Q: A phenylalanine juts from a helix of this target, a protein adenylyltransferase. How does the starting nanobody meet it?

Target: MHPVIREKIPEIGRIAARHRVKRLGVFGSATGDRFDPASSDIDFVVEFEPMAPVEHARAYFGLAEDLARAFGREVDLVELSAVRNPFFRRSVEETCRDIYAVA

Starting binder: QVQLVESGGGLVQAGGSLRLSCAASGFTDDLQYMAWFRRAPGKEREFVAAINLFDDSTFYTDSVKGRFTISRDHAKNTVSLQMNSLRPEDTAVYYCATNNLLTGKLYWGQGTRVTVSA

Computed backbone of the complex, before any changes:
């Protein structure tokens, strides 16, 4: 995991808790040596706590906006439960590194 | 890549109405939500309303329930926010947003200004 992400883990934890996130991970270039801290997008995978539909829409956009602000760059925010492609799902699961989880 | 363009902002007296529109263009397949956010002077951007593009279910923040209605025109790929009974505290720049369900990418418009005078 790139140091720029590691050093923000405490802030990410506060953001995740604010949006009722159950698990948050990074995948793709953010987990490898090719991550460019100045320009690379950061790919997040999220699982939310169970919530009403209105809370889900608010949580999804709010989380993405707060993460983008924290890193000063665009973020991608994928919900694994919505991923239908089994090869993409496996790729995310195999490369994902958790950065936040509730017990 | 998705481009979002808001329109319909302006100056209105308290108690009045405005209708905002958001037009989406580009790769609009697989969008999950169309949403409205607003940023009042000196405040963080806050959620206002959203519509789920798969089933047309709608969601509102409490302060706008009963006054604002989000709706969508499937033929024009446009989402509207009808704002009734406007109050000075509704003064803000209103932003349209959407997300691609498959890639997780988010897109934001440039915003349209709404000013509600007492």
């Amino acid at each position: 995991m790139h140091p720029v992400i590691r050093e923000k883990i405490p802030e990410i934890g506060r953001i995740a808790a604010r949006h009722r996130v159950k698990r948050l991970g990074v995948f793709g270039s953010a987990t490898g040596d090719r991550f460019d801290p100045a320009s690379s997008d950061i790919d997040f995978v999220v699982e939310f706590e169970p919530m009403a539909p209105v809370e889900h829409a608010r949580a999804y956009f709010g989380l993405a906006e707060d993460l983008a602000r924290a890193f000063g760059r665009e973020v991608d925010l994928v919900e694994l439960s919505a991923v239908r492609n089994p090869f993409f799902r496996r790729s995310v699961e195999e490369t994902c590194r958790d950065i936040y989880a509730v017990a | 890549q998705v481009q979002l363009v808001e329109s319909g902002g302006g100056l209105v007296q308290a108690g009045g109405s405005l209708r905002l529109s958001c037009a989406a263009s580009g790769f609009t397949d697989d969008l999950q939500y169309m949403a409205w956010f607003r940023r009042a002077p000196g405040k963080e951007r806050e959620f206002v309303a959203a519509i789920n593009l798969f089933d047309d279910s709608t969601f509102y923040t409490d302060s706008v329930k009963g006054r604002f209605t989000i709706s969508r025109d499937h033929a024009k790929n446009t989402v509207s926010l009808q704002m009734n009974s406007l109050r000075p505290e509704d003064t803000a720049v209103y932003y349209c947003a959407t997300n691609n369900l498959l890639t997780g990418k988010l897109y934001w418009g440039q915003g349209t200004r709404v000013t509600v005078s007492a």

A: That ring, target F61, is surrounded by binder Y33, A35, F37, A97, N99 and L106. Nearby, the binder's CDR3 loop runs along a target strand. Numbering is sequential along each chain, with no antibody scheme. All structures and outcomes here are computed predictions, untested by experiment.

Q: Would ordering K105Y, in CDR3, give me a better binder?

A: No, a worse one is predicted. Binder K105 forms salt bridges with target D41 and D76, whereas tyrosine only rests against target E74 and D76. This acidic patch probably prefers a positive charge.

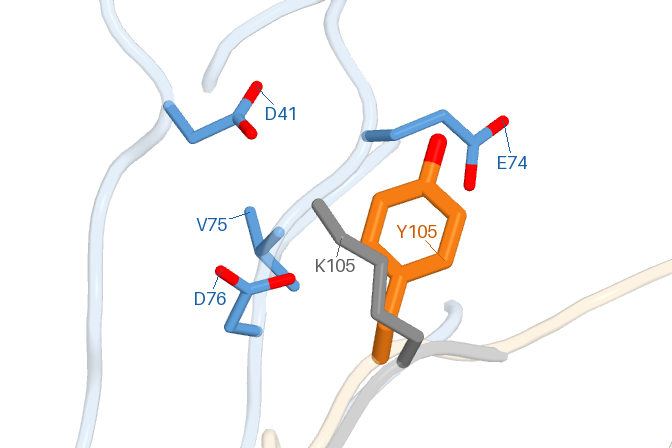
K105Y, with the old side chain gray, the new one orange, and target D41, E74 and D76 blue. Each close-up shows one of several predicted models, with close polar atoms joined by dashes; some don't hold up in repeat predictions, and the text doesn't count them.

Q: Is F59M+G104K a favourable change?

A: No, it is predicted to be unfavourable. In CDR2, methionine keeps the contacts with target P53 and V54 and adds A57. In CDR3, lysine keeps the backbone hydrogen bond to target L77 and adds packing against D76, V78 and F88. These contacts don't explain the loss.

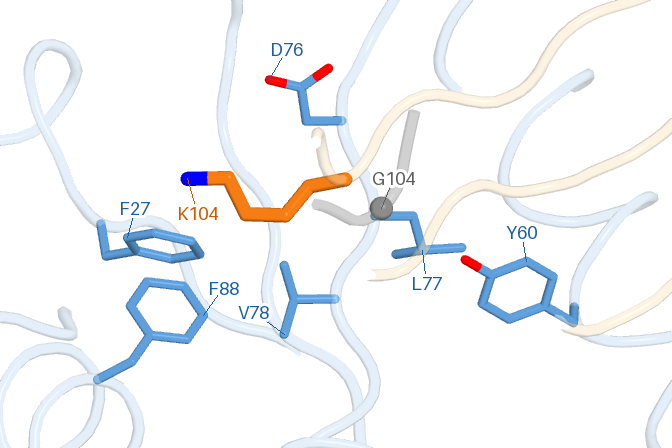
G104K beside target D76, L77, V78 and F88.

Q: Could Q32Y+D55E give a tighter hold?

A: No, a far looser hold is expected. Binder Q32 in CDR1 only grazes target H56, and binder D55 in CDR2 has no lasting contact. The candidate cannot be placed reliably on the target, and the old contacts don't reveal why.

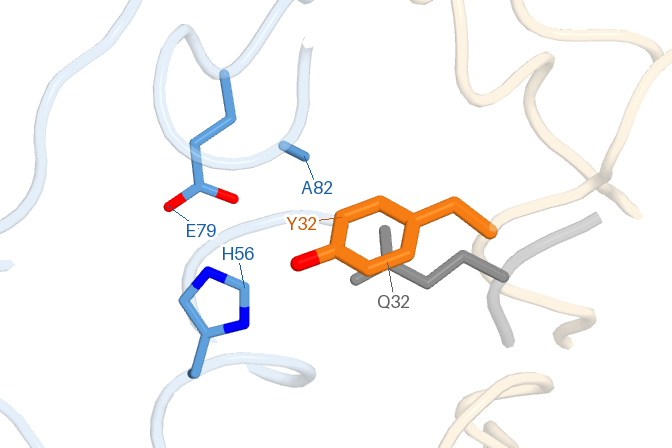
Q32Y near target H56, E79 and A82.

Q: Would L101M hurt the binder's grip?

A: No, predicted binding holds about steady. This CDR3 leucine packs against target A82, while the similarly hydrophobic methionine brushes V78, A82 and V83. The starting sequence remains the working design.

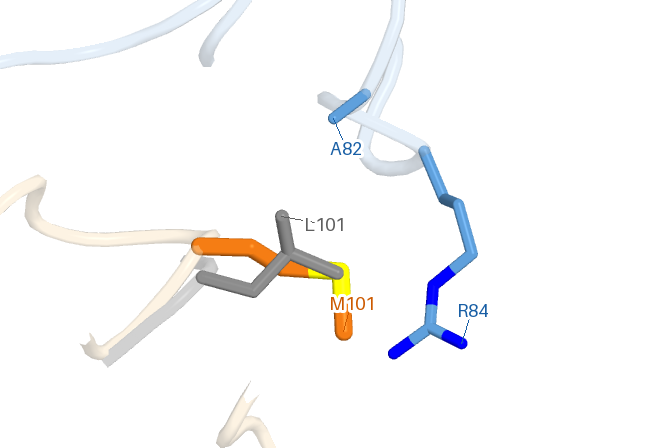
L101M beside target A82 and R84.

Q: Would A97F+N99F make a better binder?

A: No, a far worse one is predicted, with no dependable pose. Both CDR3 residues originally touch target F61, and binder N99 hydrogen-bonds to target Y60. Phenylalanine cannot make that bond, and the added rings may crowd F61.

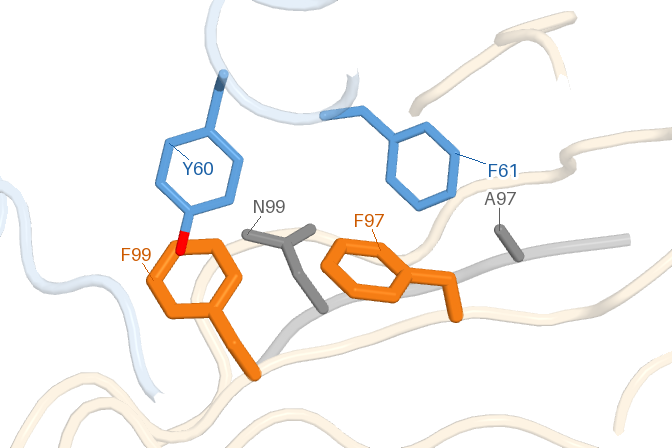
A97F+N99F with target Y60 and F61.

Q: Is A50R, in CDR2, favourable for binding?

A: No, it is modelled as strongly unfavourable. The alanine lightly touches target A57, and with arginine no convincing pose emerges. A long, charged side chain probably lacks room so close to the helix.

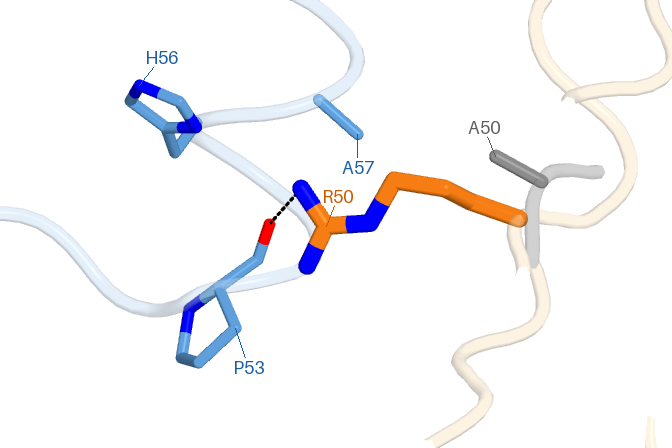
A50R near target P53, H56 and A57.

Q: Could Y33V+A50S+N99M tighten the hold?

A: No, the predicted hold is far looser and the pose uncertain. The substitutions remove the groups through which binder Y33, in CDR1, and N99 hydrogen-bond to target H56 and Y60. They also remove a ring lying against target H56, A57 and F61, and make binder position 50 polar. Any of these could contribute.

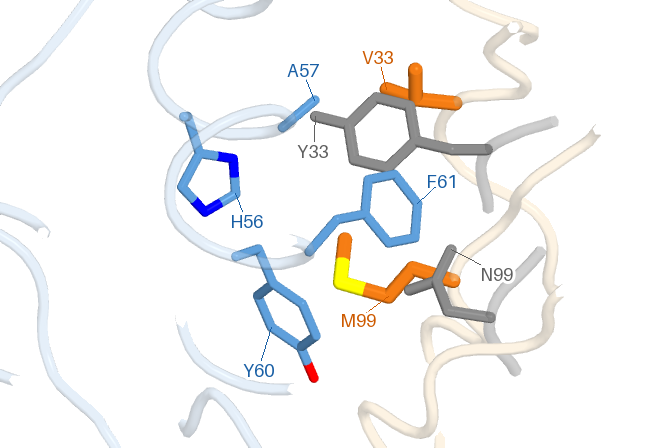
Y33V+N99M with target H56, A57, Y60 and F61.

Q: Would Y33F+N99D+G104Y hurt the grip?

A: Yes, it is expected to weaken binding greatly, leaving no trustworthy pose. Binder Y33 loses its hydroxyl, a charge arrives beside target Y60 and F61, and a bulky ring replaces the glycine bonded to target L77. Their effects cannot be separated.

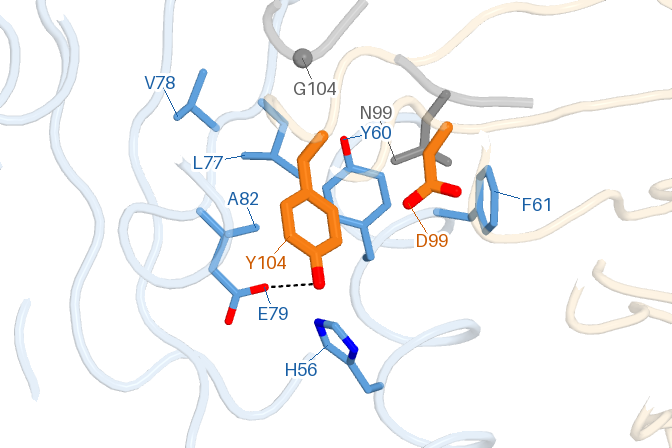
N99D+G104Y near target Y60, F61, L77 and V78.

Q: Would ordering A50F+T98V get me a better binder?

A: No, a much worse one is predicted. Binder A50 and CDR3's T98 only skim target A57 and F61, respectively, and the candidate's placement is unresolved. Crowding at position 50 would fit A50R too, but T98V may share the blame.

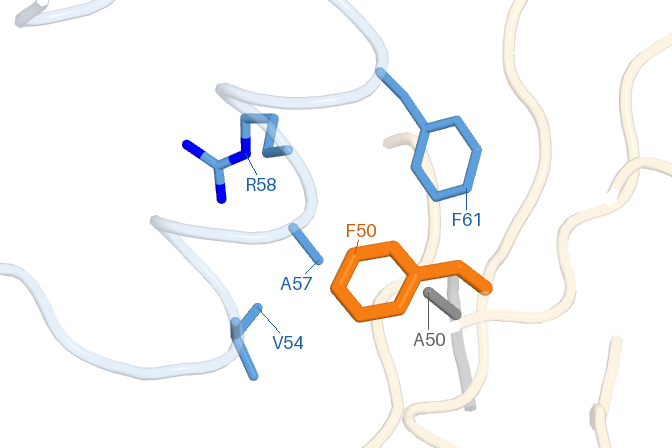
A50F beside target V54, A57, R58 and F61.

Q: Is D29S+T103P a favourable change?

A: Yes, it is predicted to be favourable, and becomes the working design. Binder position 29, in CDR1, has no steady contact either way. In CDR3, proline grazes target L77 as well as D76 and V78, which threonine already brushes.

Elsewhere, binder Q32 gains a hydrogen bond to target E79, while binder Y33 and L102 gain packing against target Y60 and V78, respectively. Y33 loses its bond to target H56, and binder A97 and N99 lose their packing against target F61. Proline may reshape the loop, though neither substitution is tried alone.

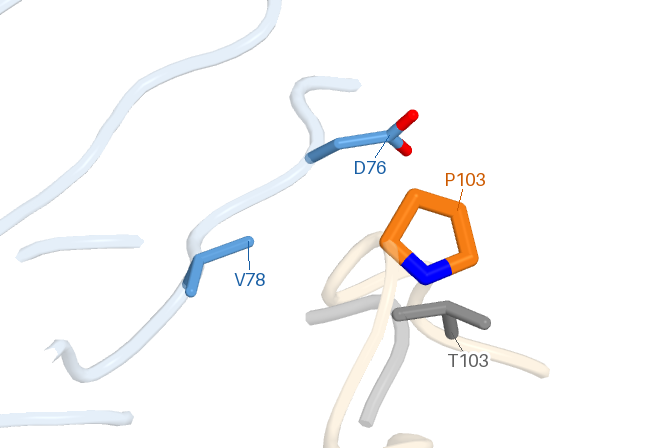
T103P beside target D76 and V78.

Q: Could Q32G+Y33R give that design a tighter hold?

A: No, a looser hold is expected. Glycine loses the hydrogen bond to target E79. Arginine forms a salt bridge with E79, where tyrosine has a hydrogen bond, but gives up packing against target Y60. The charge pair apparently doesn't compensate, even with binder F47 and A97 gaining contact with target V54 and F61.

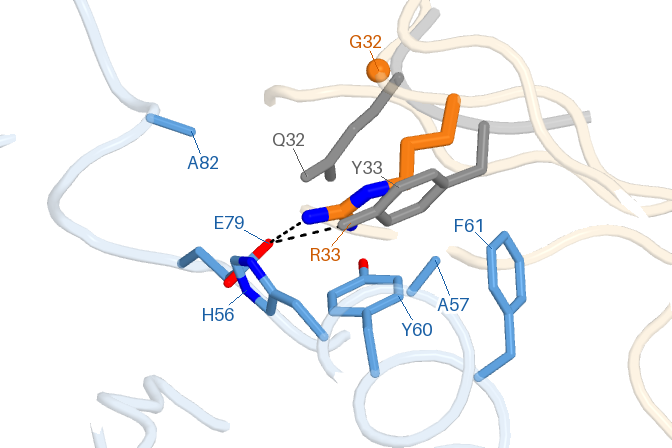
Q32G+Y33R with target A57, Y60, F61 and E79.

Q: Would N99S+L106W hurt the grip?

A: Yes, predicted binding weakens sharply, with no reliable pose. Binder N99 hydrogen-bonds to target Y60, and CDR3's L106 nestles against target Y60, F61 and A64. Serine may be too short, or tryptophan too large.

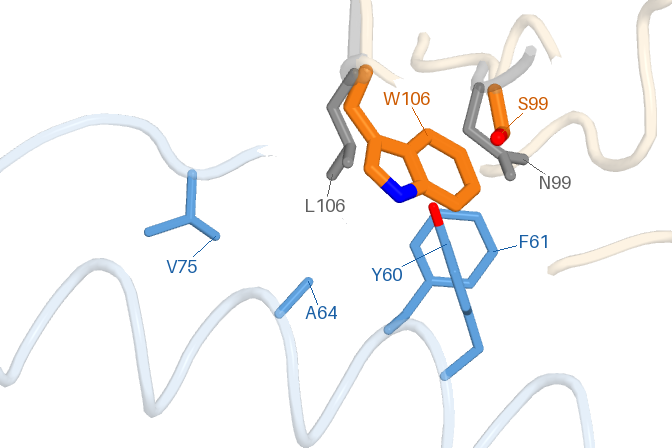
N99S+L106W, laid onto the earlier design's pose, with target Y60, F61, A64 and V75.

Q: Would Q32G+L102V make a better binder?

A: No, a far worse one is predicted, and its position on the target is unclear. Glycine removes the side chain bonded to target E79, while valine shortens the CDR3 side chain touching target V78, V83 and F88. Both candidates containing Q32G fare worse, but neither isolates it.

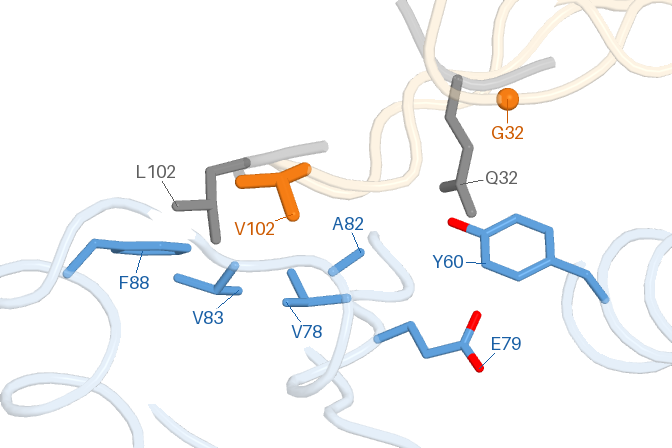
Q32G+L102V near target V78, E79, V83 and F88.

Q: Is K105F+L106V favourable?

A: No, it is computed to be highly unfavourable, without a settled pose. Phenylalanine cannot keep the salt bridge to target D41, and valine offers less bulk to target Y60, F61 and A64. Given K105Y, the lost charge is a plausible cause.

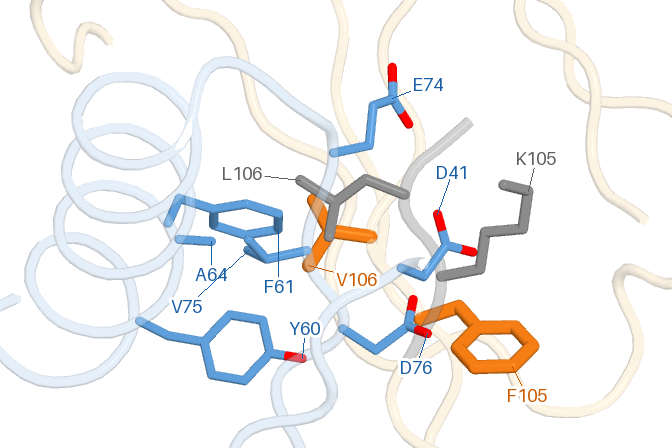
K105F+L106V with target D41, Y60, F61, A64 and D76.

Q: Could L102V+P103T+L106V tighten the hold?

A: Yes, a tighter hold is predicted, making this the working design. Binder V102 loses the leucine's contacts, the restored T103 brushes target D76 and V78, and binder V106 still meets target Y60, F61 and A64.

Binder Y33 regains its bond to target H56, and binder R45 and A97 pack against target E65 and F61. Binder Q32 and N99 lose their hydrogen bonds, and Y33 leaves target Y60. This exchange doesn't clearly explain the gain, but both valines, previously seen in poor candidates, are tolerated here.

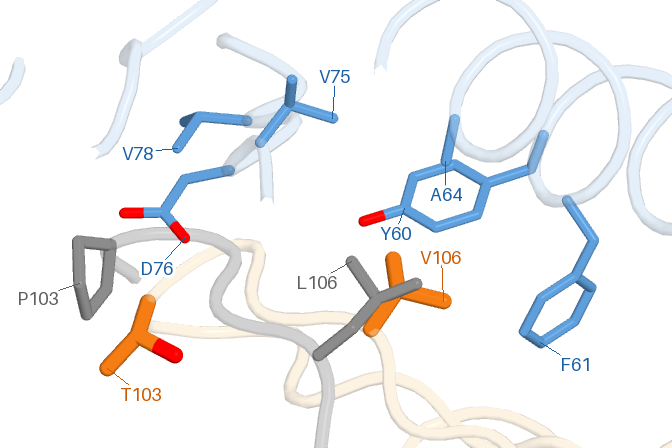
P103T+L106V with target Y60, F61, A64, D76 and V78.

Q: Would L101P hurt the grip?

A: No, it is predicted to improve it, and is carried forward. Proline keeps the contact with target A82, adds packing against Y60 and makes a backbone-to-backbone hydrogen bond with E79. Binder V102 now touches target A82, and binder K105 packs against target D76. Unlike flexible methionine, proline may hold the loop in a shape that suits the strand.

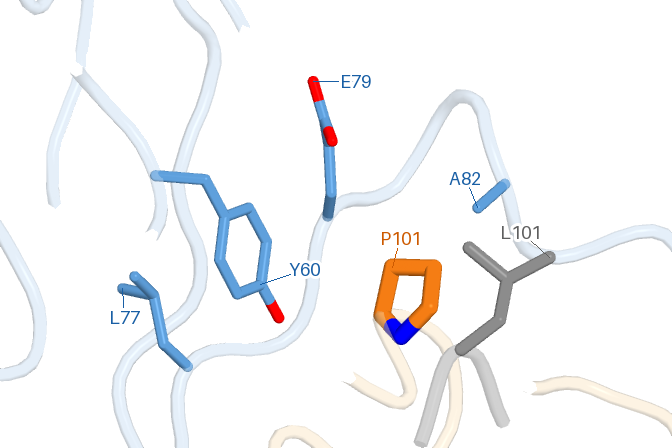
L101P beside target Y60, L77, E79 and A82.

Q: Which design comes out best overall?

A: The one carrying D29S+L101P+L102V+L106V. It is predicted to bind far better than the start, with a confidently modelled interface.

Its sequence: QVQLVESGGGLVQAGGSLRLSCAASGFTSDLQYMAWFRRAPGKEREFVAAINLFDDSTFYTDSVKGRFTISRDHAKNTVSLQMNSLRPEDTAVYYCATNNPVTGKVYWGQGTRVTVSA

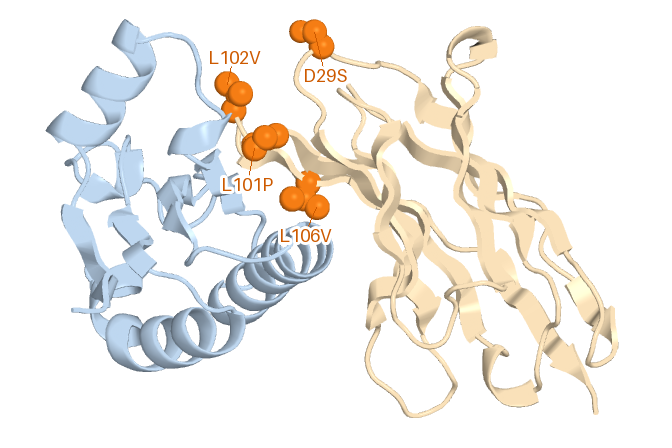
The whole final complex, with the target pale blue, the binder pale orange and side chains that differ from the start as orange spheres.

Q: What does this target want from a binder?

A: The predictions favour a close, largely hydrophobic fit around target F61: aromatic binder Y33, F37 and W108, small A35 and A97, and modestly sized N99 and V106. Binder F47 and F59 extend that cover over target P53, V54, A57 and R58. Positive side chains suit the acidic edges, with binder R45 meeting target E65, and binder K105 meeting target D41 and D76.

Along the strand, they favour backbone hydrogen bonds from binder G104 to target L77 and from binder P101 to target E79. That proline is the only substitution to give a predicted gain alone.

They argue against arginine at binder position 50 and an aromatic replacement for K105. Less certainly, because those substitutions come in combinations, they also disfavour replacing binder Q32, Y33, N99 or G104, or putting large rings at positions 50, 97 and 106.